Scientist: A phenylalanine sits on a helix beside a strand at this site on the target, an SDR family oxidoreductase from Rhodococcus.

The target sequence is: MPSSPLRAAGLSLTKSLANEFGADGVRVVAMLVGIIRSGQIVRPAVEAGRDIEEYLAKVADRMKIPLGRVGEPHEFGDTAAFLLSPRAGYLTGTAVHVDGGFCPVI

The starting binder is: PRELHIIFPPGMSEAEREAIARQIAERVLDAGWSLDDVVVLAPGYYDENGEVVYNPEVMTLREYIERLRQ

In silico complex, binder last:
Amino acid sequence: MPSSPLRAAGLSLTKSLANEFGADGVRVVAMLVGIIRSGQIVRPAVEAGRDIEEYLAKVADRMKIPLGRVGEPHEFGDTAAFLLSPRAGYLTGTAVHVDGGFCPVI
Amino acid sequence: PRELHIIFPPGMSEAEREAIARQIAERVLDAGWSLDDVVVLAPGYYDENGEVVYNPEVMTLREYIERLRQ
Repeated sequence: MPSSPLRAAGLSLTKSLANEFGADGVRVVAMLVGIIRSGQIVRPAVEAGRDIEEYLAKVADRMKIPLGRVGEPHEFGDTAAFLLSPRAGYLTGTAVHVDGGFCPVI
Repeated sequence: PRELHIIFPPGMSEAEREAIARQIAERVLDAGWSLDDVVVLAPGYYDENGEVVYNPEVMTLREYIERLRQ
């Protein structure tokens, strides 16, 4: 279960930018988002007239999400707000997975 | 999908942010990424009296660079 080449390339760019611009106080953080409730994700259920919550539970099961559910928009938003804030001022050159454990690698 | 977030420190001048953003854009394009895959976060800046010098900004790197042409 290795990460995709695109994910690895993104982490390399994240670190490279953090290294180059860290002296200027610039932070570079990747947010790696998993399956979050959205119009796109629920569209098949809406178009088929299916129960949305039952559908999302099946998505989480099929995708083997460790937390057993898709994420909610506020779970992404709260993480983003923290990462943007001064309270996260020592976080740079790194990635944060907001995915309920979906991605099998760090 | 927007995967990278660039967070400018408080107190960085608009000119410094512009110069750094353009350098970052070059690195992003050289790496084969779209400028739409990067989000820029510029926190607001406040003077010693607590007055806003510039408002917080959240936009794609493409939007940020295009804004500078105004």

Colleague: Every structure and binding effect here is computed, not measured in a laboratory. Edited residues are always the binder's, and the partners they touch are the target's.

Scientist: Trial 1 makes E3I and R27G. E3 pairs backbones with target M31 and touches L32, while binder R27 meets L17 and salt-bridges E20. What happens?

Colleague: Predicted affinity falls. The binder docks differently, with I3 pairing with target R27 and V29. Glycine removes the bridge and may loosen the binder's helix.

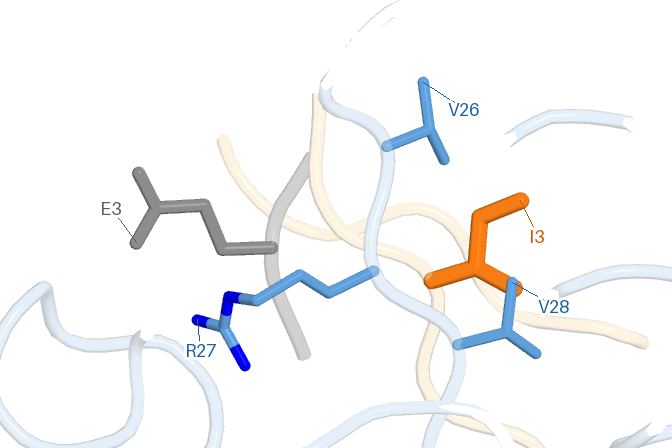
E3I near target V26, R27 and V28, with the old binder overlaid on the new pose, old side chain gray, new orange and target residues blue. In every panel, a dashed line is a polar contact in that particular model; the description keeps to bonds found in a majority of the models.

Scientist: Trial 2 tries I6F and I20S. I6 touches target V28, and I20 lies against F21, D24 and V26.

Colleague: Computed binding goes down sharply. No reliable pose emerges, so contacts cannot explain the loss.

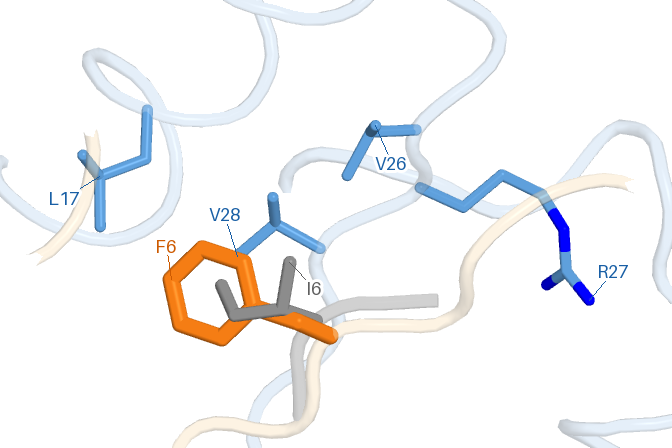
I6F beside target L17, V26, R27 and V28.

Scientist: What about trial 3, E3I with I20K, at those positions facing target M31 and F21?

Colleague: Predicted affinity increases, making this the running best. I3 keeps the backbone bond, while K20 still touches F21 and adds a salt bridge to D24. Lysine's greasy stem and charged tip probably suit that mixed patch.

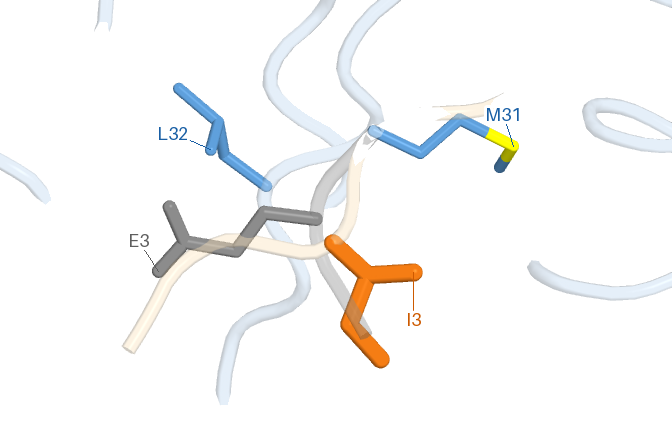
E3I beside target M31 and L32.

Scientist: Trial 4 makes I3Y and I24V. I3 pairs with target M31, and I24 rests on L17 and F21.

Colleague: Predicted affinity is about the same, so neither edit stays. Y3 adds contact with L32 and V24 keeps both partners, suggesting some latitude in size.

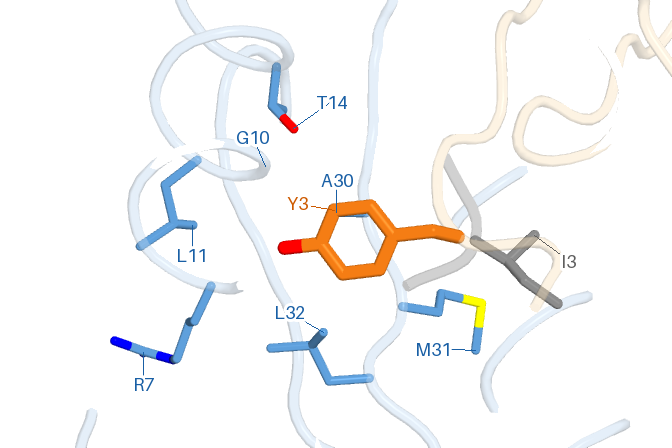
I3Y with target residues including A30, M31 and L32.

Scientist: Trial 5 combines I7R, K20R and R27Q. I7 touches target R27, V29 and L84, while the other two bridge to D24 and E20.

Colleague: The predicted effect is negative. R20 keeps its bridge and Q27 hydrogen-bonds to E20, but binder R7 lies close to target R27, where like charges may repel.

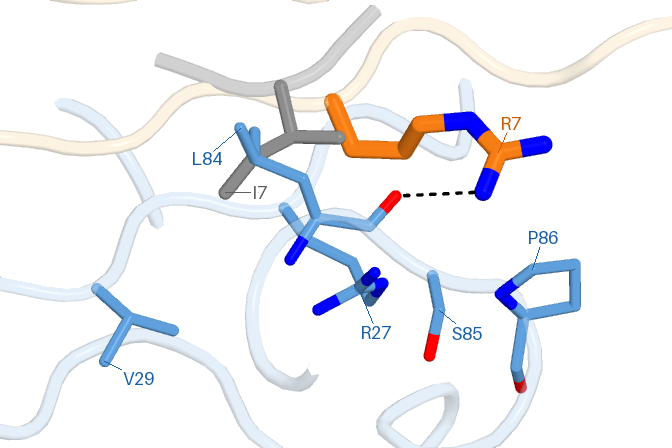
I7R among target R27, V29, L84 and P86.

Scientist: Trial 6 brings H5L and P43Q. H5 pairs with target V29 and touches M31 and L84. P43 has no steady partner.

Colleague: Predicted affinity rises, and both edits carry forward. L5 keeps those contacts and adds L83, while Q43 stays off the target. Leucine plausibly fits this nonpolar patch better.

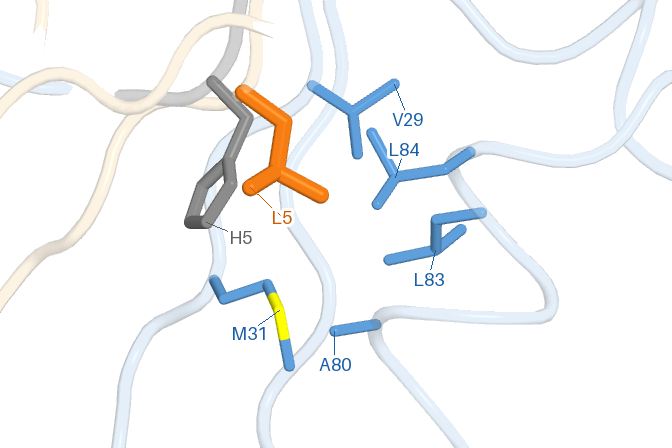
H5L among target V29, M31, L83 and L84.

Scientist: In trial 7, I7A and R27D change the residue lying against target R27 and L84 and the one bridging to E20. The result?

Colleague: Computed binding holds roughly level, and the running best stands. A7 keeps those partners, while D27 puts a negative charge near E20. That bridge appears dispensable here.

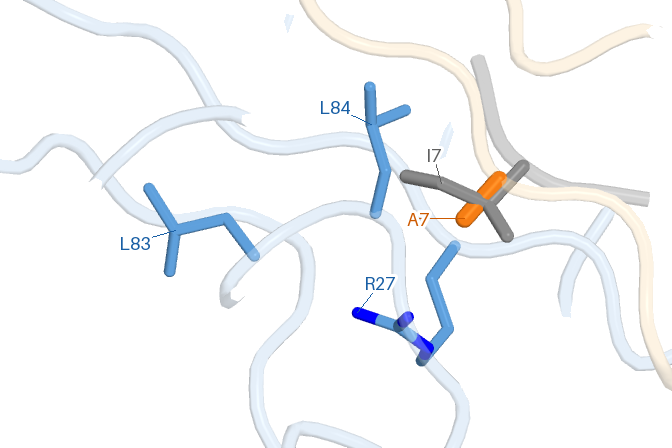
I7A beside target R27, L83 and L84.

Scientist: Trial 8 pairs P9M with K20V. P9 rests on target G25 and V26, and K20 on F21 and D24.

Colleague: Predicted affinity is lower. M9 gains a backbone bond to G25 but leaves V26, and V20 loses the D24 bridge. Either loss could matter.

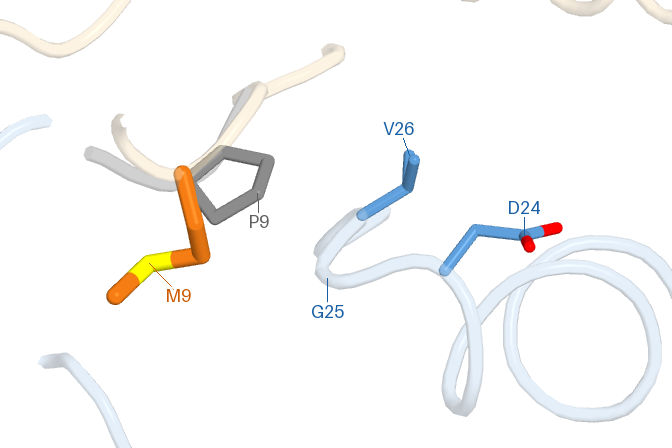
P9M beside target D24, G25 and V26.

Scientist: Trial 9 makes R2W and I7N. R2 only grazes target M31 and L32, while I7 meets target R27 and L84.

Colleague: Predicted affinity hardly moves, so neither is kept. W2 spreads over target residues including L11 and L32, and N7 hydrogen-bonds to L84's backbone. Binder P1 loses its bond to target V33, perhaps offsetting the gains.

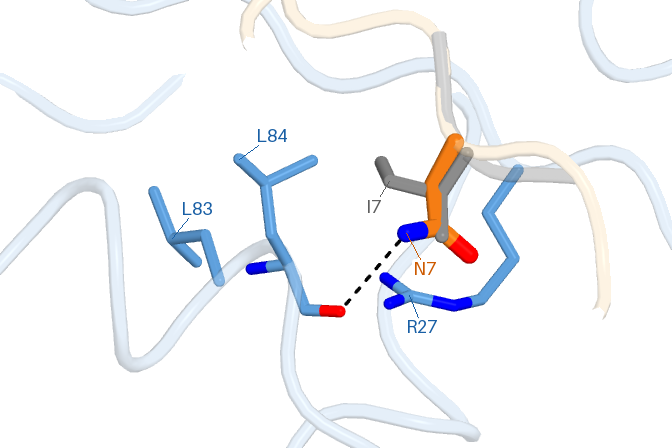
I7N beside target R27, L83 and L84.

Scientist: And P9F with W33S, in trial 10? P9 covers target G25 and V26, and W33 touches L13.

Colleague: Predicted affinity decreases greatly. The pose shifts, F9 leaves V26, and S33 scarcely reaches L13. Losing proline's rigidity or tryptophan's bulk may unseat the binder.

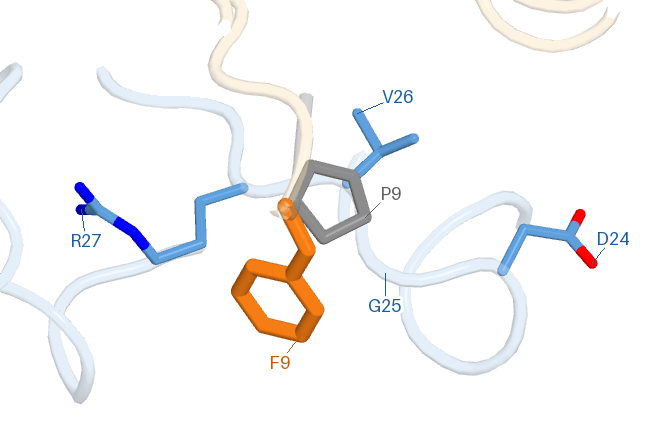
P9F beside target D24, G25, V26 and R27.

Scientist: Trial 11 tries L5Y and V58I. L5 lies against target M31, L83 and L84, while V58 just brushes L84.

Colleague: The predicted effect is neutral, leaving the running best in place. Y5 loses L83 but keeps M31, L84 and its backbone bond, which apparently suffices. I58 remains peripheral.

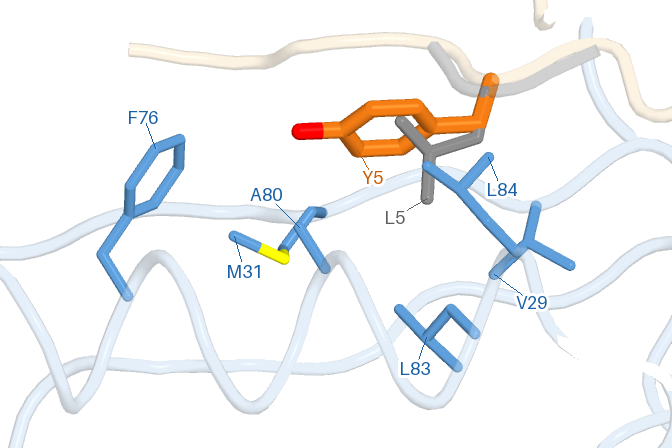
L5Y among target M31, F76, L83 and L84.

Scientist: Trial 12 makes Q23R and Y46E. Q23 touches target F21, and Y46 touches P86.

Colleague: Computed binding goes up, and both edits join the running best. R23 forms a salt bridge with E20, while E46 has no steady contact. The new charge pair is the likelier cause, though it is not isolated.

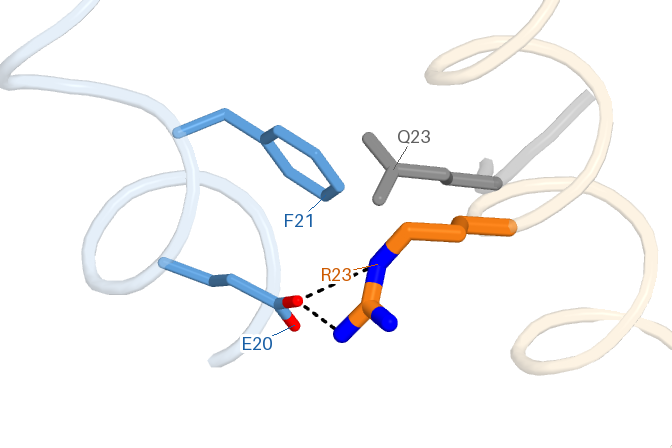
Q23R beside target E20 and F21.

Scientist: Trial 13 combines L5I, R23F and V52I. L5 now touches target M31 and L83, R23 bridges to E20, and V52 meets P86.

Colleague: Predicted affinity falls steeply. I5 loses L83, I52 leaves P86, and F23 lies on E20 and F21 with no charge to offer. Lost packing and the lost bridge may add up.

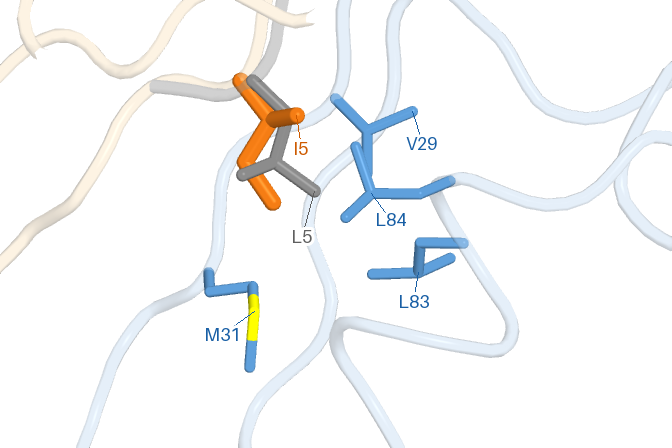
L5I among target V29, M31, L83 and L84.

Scientist: Trial 14 brings P9H and V28Y. P9 sits on target G25 and V26, and binder V28 on L13.

Colleague: The predicted effect is strongly negative. H9 bonds to G25's backbone but leaves V26, while Y28 reaches L13 and L17. All three replacements for proline give up V26, which suggests that contact matters, although each comes with another edit.

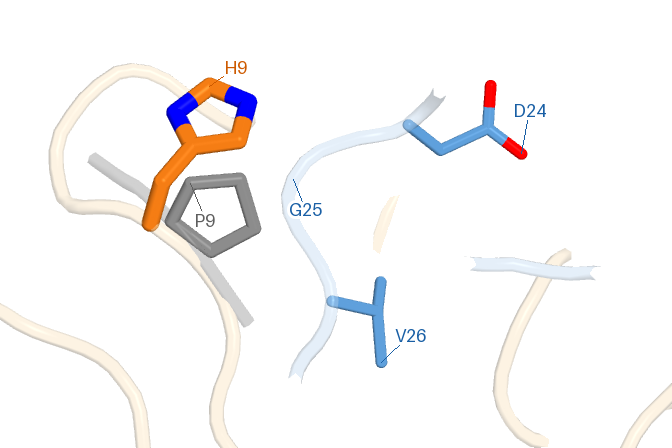
P9H beside target D24, G25 and V26.

Scientist: Trial 15 restores two starting residues with I3E and L5H. I3 touches target F76, and L5 touches M31 and L83.

Colleague: Computed binding goes down. Both backbone bonds survive, but the contacts with F76 and L83 disappear. These polar side chains probably cover the greasy surface less well.

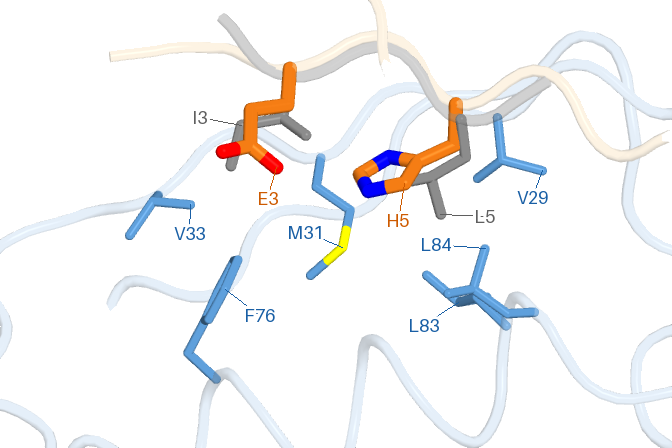
L5H and I3E near target M31, F76, L83 and L84.

Scientist: Trial 16 makes P1M, I3A and A25V. I3 pairs with target M31 and touches F76, while P1 and A25 have no steady partners.

Colleague: Predicted affinity is higher, and all three are kept. M1 lies against V33 and bonds to its backbone, A3 retains both partners, and V25 stays off the target. Methionine may secure the strand's end, where proline pairs only in some designs, but the edits cannot be separated.

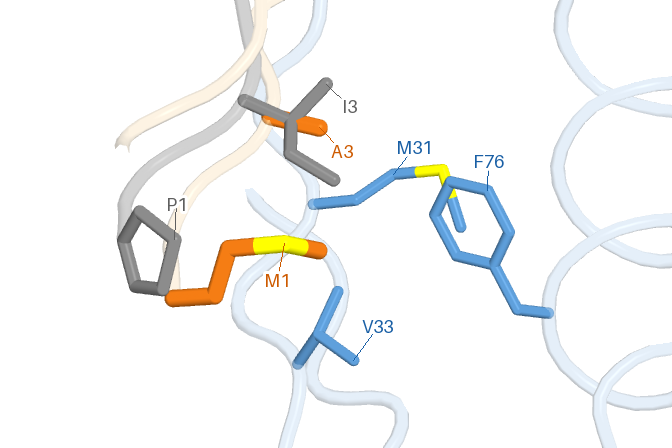
I3A and P1M beside target M31, V33 and F76.

Scientist: Which design comes out best overall?

Colleague: The one from trial 16, with predicted affinity far higher than at the start. It carries P1M, E3A, H5L, I20K, Q23R, A25V, P43Q and Y46E.

Its sequence is: MRALLIIFPPGMSEAEREAKARRIVERVLDAGWSLDDVVVLAQGYEDENGEVVYNPEVMTLREYIERLRQ

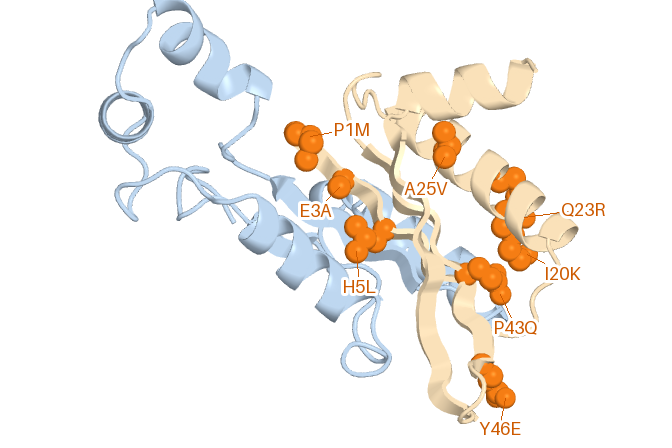
The final complex, with the target pale blue, the binder pale orange and side chains that differ from the start as orange spheres.

Scientist: So what does this target want from a binder?

Colleague: The predictions favor a strand whose positions 1, 3, 5 and 7 pair backbones with target V33, M31, V29 and R27. Nonpolar side chains suit it: methionine at 1, alanine or isoleucine at 3, and leucine at 5, reaching target L83. Position 7 tolerates several uncharged residues.

On the binder's helix, they favor positive charges at 20 and 23, facing target D24 and E20, with a nonpolar residue at 24 over L17 and F21. They also favor keeping binder P9 and W33. Avoid arginine at 7, serine at 20, phenylalanine at 23 and glycine at 27, bearing in mind that each preference is inferred from edits made together.